Shaping a nanobody against a C2 domain-containing protein

The target, a C2 domain-containing protein from Strongyloidea, possibly one domain of it: MSHTIEISIAISDLAGVEHLARVNCVLWQNDTESEKNWRHLGTTNAAVVINRSVDFEDKISFKYVFEKAQLIKIDICRLHDGETASGSDDVVGSCIFKVDELIGSFGLQLRRSLL

The starting nanobody: QVQLVESGGGLVQAGGSLRLSCAASGNISGTKVYGWYRQTPGSQRELVATIAYFRFLPAGNTNYVDSVKGRFTISGDNAKNTVYLQMSSLKPEDTAVYYCNLALYKGSTPEASSYWGQGTQVTVSS

A model of the two together, with the target as the first chain:
Amino acid sequence: MSHTIEISIAISDLAGVEHLARVNCVLWQNDTESEKNWRHLGTTNAAVVINRSVDFEDKISFKYVFEKAQLIKIDICRLHDGETASGSDDVVGSCIFKVDELIGSFGLQLRRSLL
Amino acid sequence: QVQLVESGGGLVQAGGSLRLSCAASGNISGTKVYGWYRQTPGSQRELVATIAYFRFLPAGNTNYVDSVKGRFTISGDNAKNTVYLQMSSLKPEDTAVYYCNLALYKGSTPEASSYWGQGTQVTVSS
Repeated sequence: MSHTIEISIAISDLAGVEHLARVNCVLWQNDTESEKNWRHLGTTNAAVVINRSVDFEDKISFKYVFEKAQLIKIDICRLHDGETASGSDDVVGSCIFKVDELIGSFGLQLRRSLL
Repeated sequence: QVQLVESGGGLVQAGGSLRLSCAASGNISGTKVYGWYRQTPGSQRELVATIAYFRFLPAGNTNYVDSVKGRFTISGDNAKNTVYLQMSSLKPEDTAVYYCNLALYKGSTPEASSYWGQGTQVTVSS
């Protein structure tokens, strides 16, 4: 039995980018328990950083399976002039979380520090 | 399509307090950056304080110009699209027309849709 989950992403205190920089998020999933098996999950549209903060209008959907460990990695990517949501060389922050941590969280909200 | 209505200006003695209000209406979406600006005759309009609202972050991200830190507080009721400027310990140098601004950022474009109120006079007598 699987369920479809939608998540929304926001960032505060983002370091390493200028005011009005454009960023997006690239999401990866790993449901194999091997740290090497990241599969592309989704990519948000770009958004503009204001006062080191940004949120993304896009929602990212994926399947949740109760009996299966699922990890999500979120890479925050700075976009340069003329780029669309694809530049992995420009990762300015990253985080990993377990999907069951989100499902078990108060208010269905999970907060993680970027690395 | 967006209108801003300011209120709360007036005449006050030095050391006194005033609270300005700005109510926004219309089609308001995206990242919302409210700002209070002020202008004296013969000068450019200058920033006083901003408050930025994001969909999924804690209440309002604020910023202030140094000359008002500790004396002025910007706050808001985002559900009502209303922001306030609480001005305390007022000085004659704070005398100006105060304007409310709303800048709306949508998508990836760094240029905002910017809307201004008509201004409210604040006069601080010695």

The site is a patch of strands and adjoining loops. The binder's CDR2 lies against target Ser8 to Ser12 and Ser53 to Glu57, its CDR3 reaches Leu20, Arg22 and Ala46, and all three CDRs meet at target Ile50. Numbering is sequential along each chain, with no antibody scheme.

Each effect comes from comparing modelled interfaces, so structures and outcomes alike are computed, not measured. Every round changes the template, meaning the best design so far.

Round 1. Binder Gly107, in CDR3, grazes target Ala46, Ala47 and Val48. Does G107R disrupt association with the target? Prediction: yes, association is disrupted. No reliable pose emerges, perhaps because a long, charged side chain cannot fit where glycine has none.

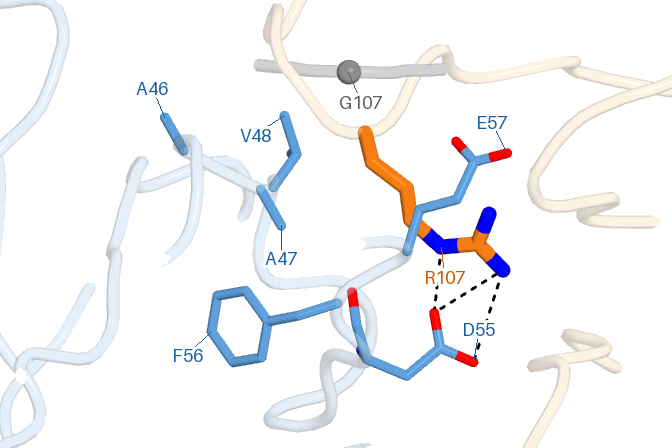
G107R near target Ala46, Val48 and Glu57, with the old side chain gray, the new one orange and target residues blue. Only one of the repeated predictions is pictured each time, with dashes for its possible hydrogen bonds; only those that persist from model to model count as bonds in the text.

Round 2. Can you tell me whether G107V, at the same lightly touching glycine, improves affinity? Prediction: no, affinity drops. The placement is again uncertain. Since two very different side chains both lose, this spot probably needs glycine's smallness or backbone freedom.

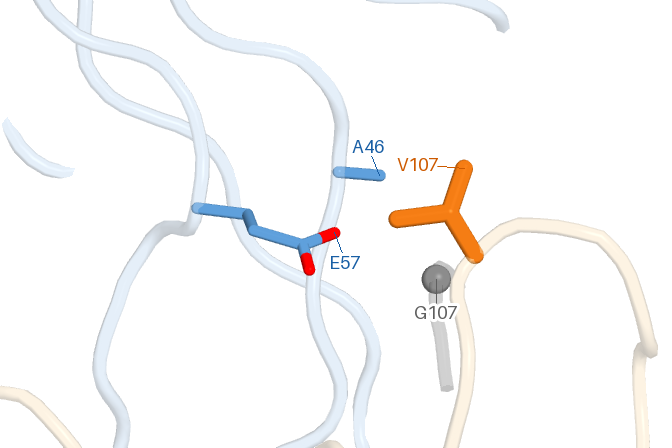
G107V laid onto the template's pose, near target Ala46 and Glu57.

Round 3. Binder Leu57, in CDR2, rests on target Ala10, Ile11 and Ser12. Could L57P give a tighter hold? Prediction: no, a looser hold. The variant has no dependable pose. Proline may lack leucine's reach, and it also constrains the backbone.

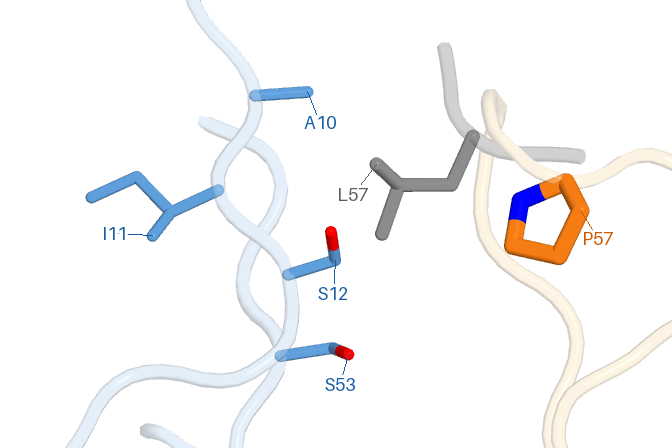
L57P with target Ala10, Ile11 and Ser12.

Round 4. Is the effect of L57G, which removes that same side chain, positive, negative or null for affinity? Prediction: negative. The binder again finds no convincing position. A rigid and a flexible replacement both lose, suggesting that leucine's nonpolar bulk matters.

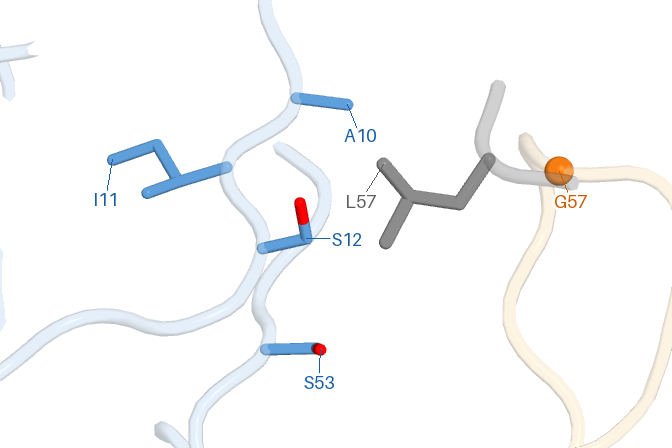
L57G with target Ala10, Ile11 and Ser12.

Round 5. Binder Pro110, in CDR3, only brushes target Leu20 and Val48. Does the P110L variant retain less affinity than the template? Prediction: no, it holds more. Leu110 nestles against target Arg22, Ala46, Ala47 and Val48, probably covering nonpolar surface that proline cannot reach. Binder Tyr105 trades target Leu20 for Val48, and the Gly107 backbone gains a hydrogen bond to target Glu57. P110L enters the template.

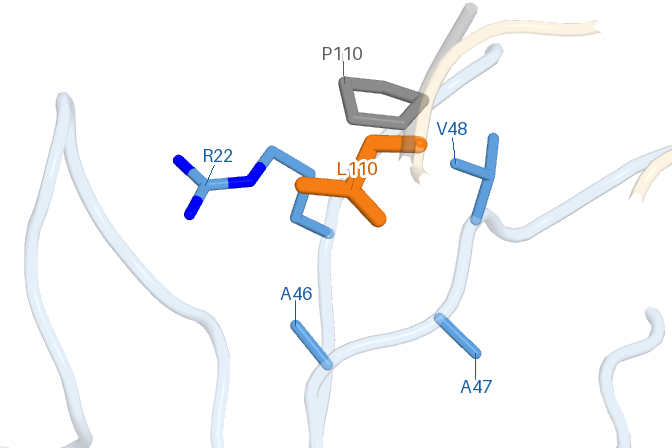
P110L with target Arg22, Ala46, Ala47 and Val48, the old binder laid onto the new pose.

Round 6. Binder Ser108, in CDR3, now lies against target Asn45. Compared with the template, does S108Q improve binding? Prediction: no, binding is on a par. Glutamine keeps the contact and adds a hydrogen bond to Asn45, but binder Gly107 loses its bond to target Glu57. The two may cancel, and serine stays.

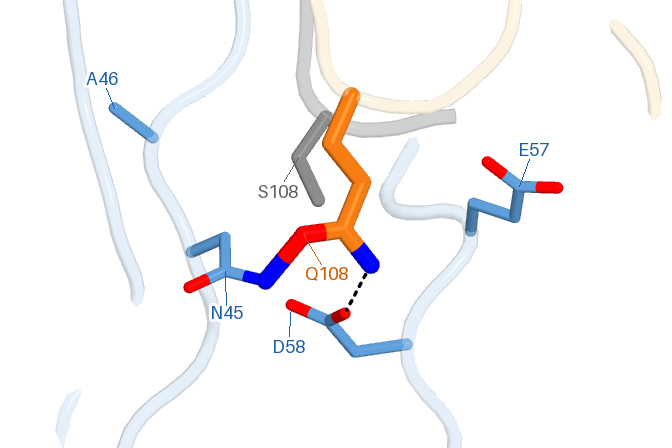
S108Q with target Asn45, Glu57 and Asp58.

Round 7. Does S108R, replacing the same serine beside target Asn45, disrupt association? Prediction: no, association is promoted. Arginine touches target Asn45 and Glu57 and forms a salt bridge with Asp58. Binder Gly107 loses its hydrogen bond here too, so the advantage over glutamine likely comes from a positive charge reaching this acidic loop. S108R joins the template.

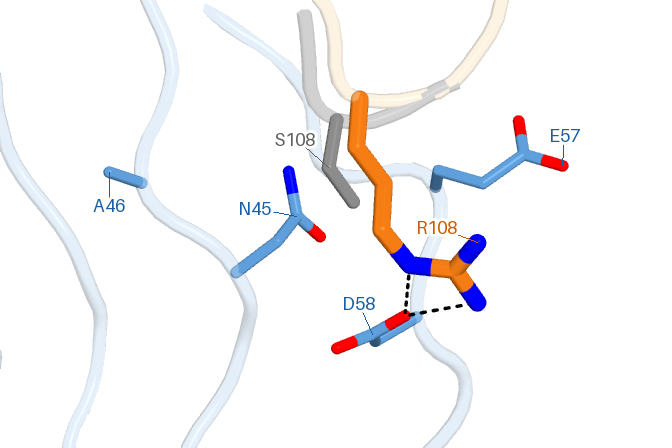
S108R with target Asn45, Glu57 and Asp58.

Round 8. Binder Tyr105, in CDR3, covers target Val48 and Ile50. Can you say whether Y105L improves affinity? Prediction: no, affinity drops sharply. No trustworthy pose remains. Leucine is nonpolar, but it probably cannot span both residues as a broad ring does.

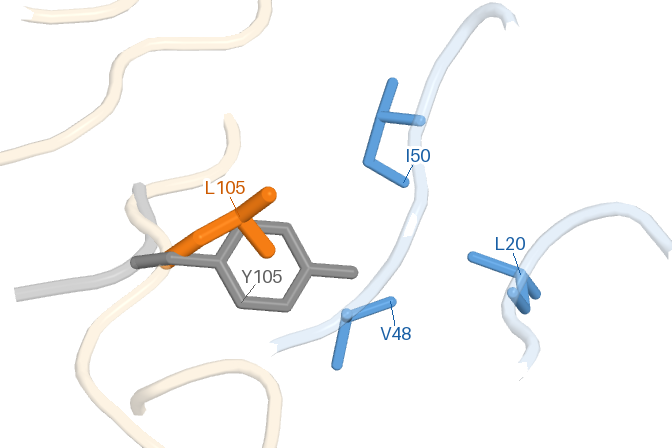
Y105L with target Leu20, Val48 and Ile50.

Round 9. Could Y105R, replacing that ring over target Val48 and Ile50, tighten the hold? Prediction: no, a much looser hold. The binder's position is again unresolved. Arginine has length but brings charge to a greasy patch, and together the two variants suggest a need for an aromatic ring.

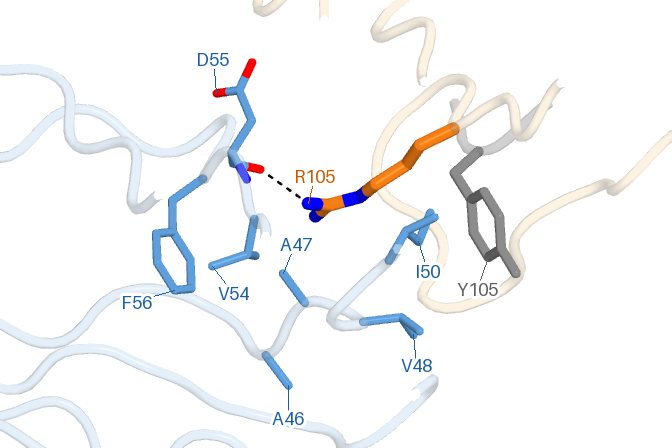
Y105R with target Val48, Ile50 and Val54.

Round 10. In the present template, binder Leu57 touches only target Ala10. Is the effect of L57P on affinity now positive, negative or null? Prediction: strongly negative. Proline makes no lasting target contact. Binder Phe56 loses its contact with target Ser8 and its backbone bond to Asp55. Binder Arg55 leaves target Glu57 and hydrogen-bonds to Ser8 and the backbones of target Ile9 and Phe56. Leucine seems to help seat the whole loop, and the new bonds evidently do not compensate.

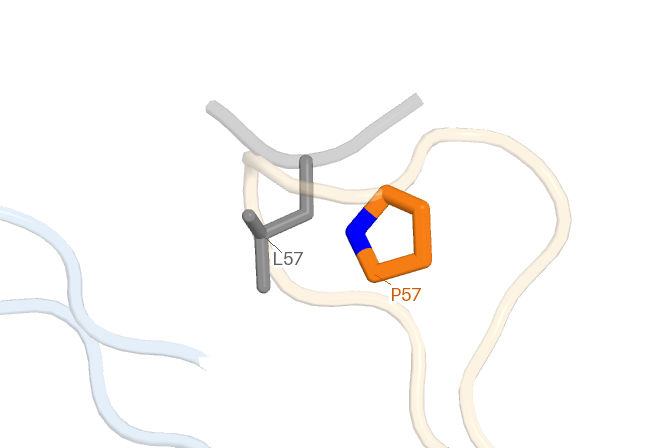
L57P, the old binder laid onto the new pose, with no target residue close enough to draw.

Round 11. Binder Phe56, in CDR2, leans on target Ser8 and Asp55, its backbone hydrogen-bonded to Asp55. Does F56H retain less affinity than the template? Prediction: no, it retains about the same. Histidine keeps the Ser8 contact and backbone bond and adds a hydrogen bond to Asp55. Binder Arg55, however, loses its salt bridge to Asp55 and its contact with target Glu57, plausibly offsetting the gain. Phenylalanine stays.

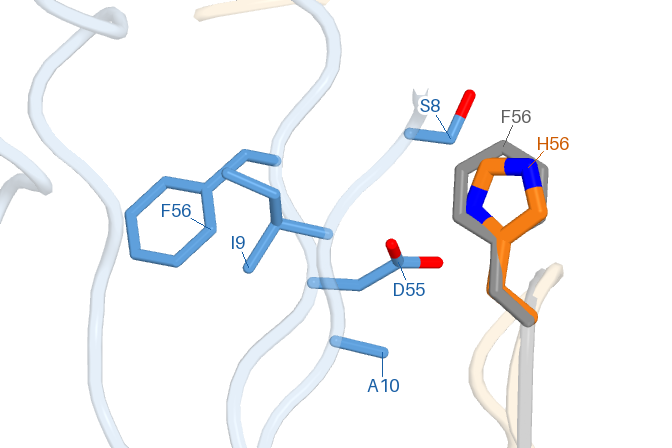
F56H with target Ser8, Ala10 and Asp55.

Round 12. Binder Phe54, in CDR2, lies along target Ser53, Val54 and Asp55. Does F54T bind better than the template? Prediction: no, binding declines steeply. The model offers no credible pose. Threonine is probably too small and polar to replace a ring lying across this strand.

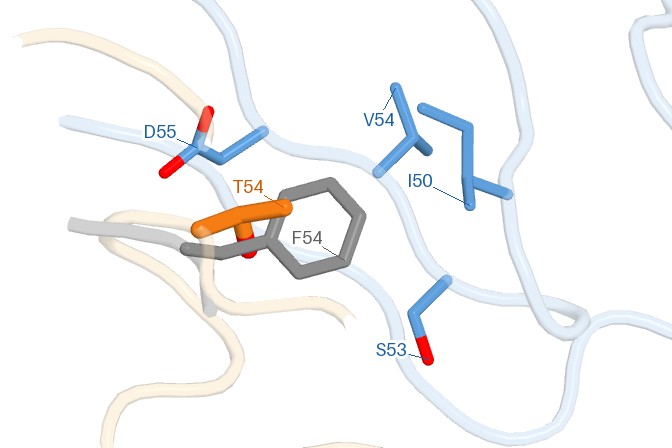
F54T laid onto the template's pose, with target Ile50, Ser53, Val54 and Asp55.

Round 13. Binder Leu110 sits against target Arg22, Ala46, Ala47 and Val48. Does L110W disrupt association? Prediction: yes, association is severely disrupted. Tryptophan keeps the other contacts but loses Ala47. That alone hardly explains so large a fall, though the rigid double ring may be too bulky to settle as leucine does.

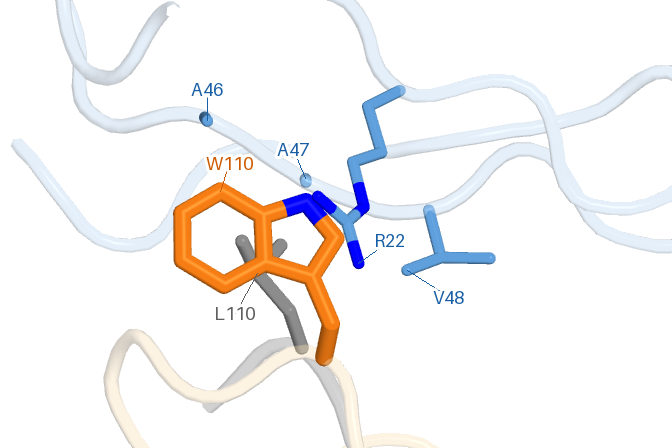
L110W with target Arg22, Ala46, Ala47 and Val48.

Round 14. Binder Thr50, in CDR2, hydrogen-bonds to target Asn51. Can you tell me whether T50Y improves affinity? Prediction: no, affinity is steady. Tyrosine rests against Asn51 instead, while binder framework residue Asn61 exchanges its own backbone bond to Asn51 for other hydrogen bonds and packing with it. The arrangements appear roughly equivalent, and threonine stays.

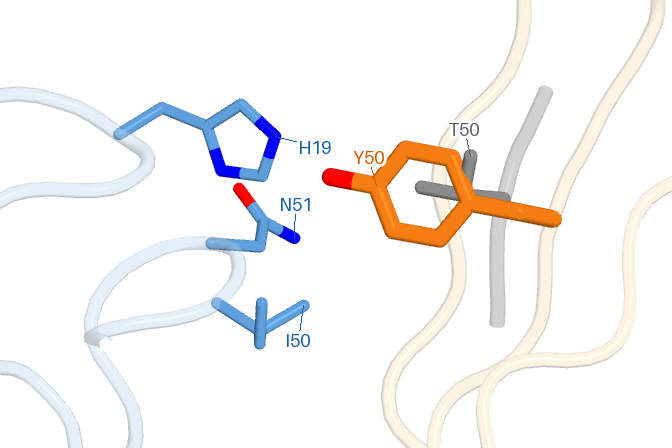
T50Y with target His19, Ile50 and Asn51.

Round 15. Return to binder Phe54, on target Ser53, Val54 and Asp55. Could F54Y give a tighter hold? Prediction: no, a looser hold. Tyrosine keeps those contacts and hydrogen-bonds to the backbones of target Ile50 and Ser53, while binder Arg55 loses touch with target Glu57. Burying the hydroxyl may cost more than its bonds repay. Considering threonine too, this position seems to prefer a wholly nonpolar ring.

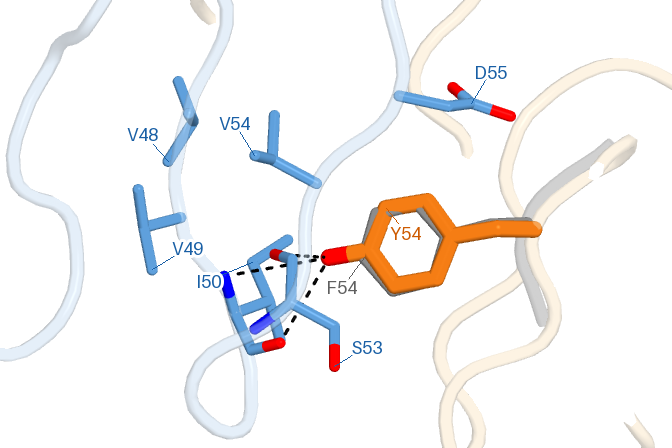
F54Y with target Ile50, Ser53, Val54 and Asp55.

Round 16. Binder Thr31, in CDR1, skims target Ile50 and Asp55. Is the effect of T31V on affinity positive, negative or null? Prediction: positive. Valine merely grazes Asp55, so the contacts do not explain the gain. Swapping a hydroxyl for a methyl might help the binder's own loops pack. T31V is carried forward.

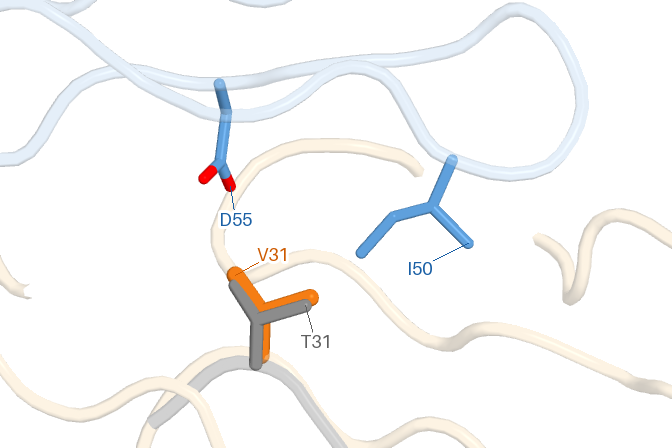
T31V with target Ile50 and Asp55.

Round 17. Binder Thr109, in CDR3, has no persistent contact with the target. Does T109S retain less affinity than the template? Prediction: no, it retains about the same. Serine makes no regular contact either, so the missing methyl probably matters little. Threonine stays.

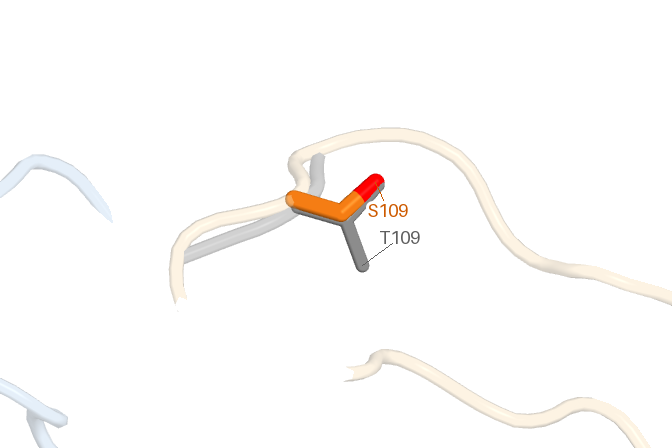
T109S, with no target residue close enough to draw.

The best design is T31V+S108R+P110L, predicted to bind far better than the start, with a confidently modelled interface: QVQLVESGGGLVQAGGSLRLSCAASGNISGVKVYGWYRQTPGSQRELVATIAYFRFLPAGNTNYVDSVKGRFTISGDNAKNTVYLQMSSLKPEDTAVYYCNLALYKGRTLEASSYWGQGTQVTVSS

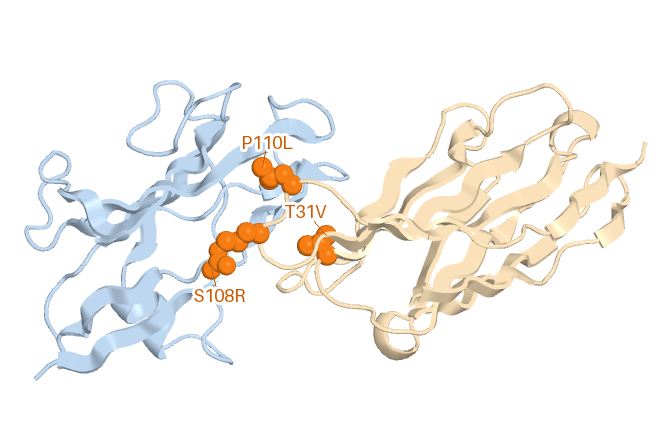
The final complex, target pale blue and binder pale orange, with side chains that differ from the start as orange spheres.

What, then, does this target want? The predictions favor nonpolar cover over the stretch from target Ala46 to Val54. Binder Tyr105 lays a ring on Val48 and Ile50, Phe54 supplies a ring without a hydroxyl, Val33 adds to the cover on Ile50, and position 110 wants a medium aliphatic side chain such as leucine. On the neighbouring strand, binder Leu57 should stay against target Ala10.

They also favor positive charge facing the acidic residues: binder Arg55 pairs with target Asp55 and Glu57, and Arg108 with Asp58. Valine is preferred to threonine at binder position 31, for unclear reasons, while positions 50, 56 and 109 tolerate the replacements tried.

The predictions argue against arginine or valine at binder position 107, proline or glycine at 57, tryptophan at 110, and removing the rings at 54 and 105. They also discourage chasing hydrogen bonds for their own sake, since new ones here repeatedly come with losses nearby.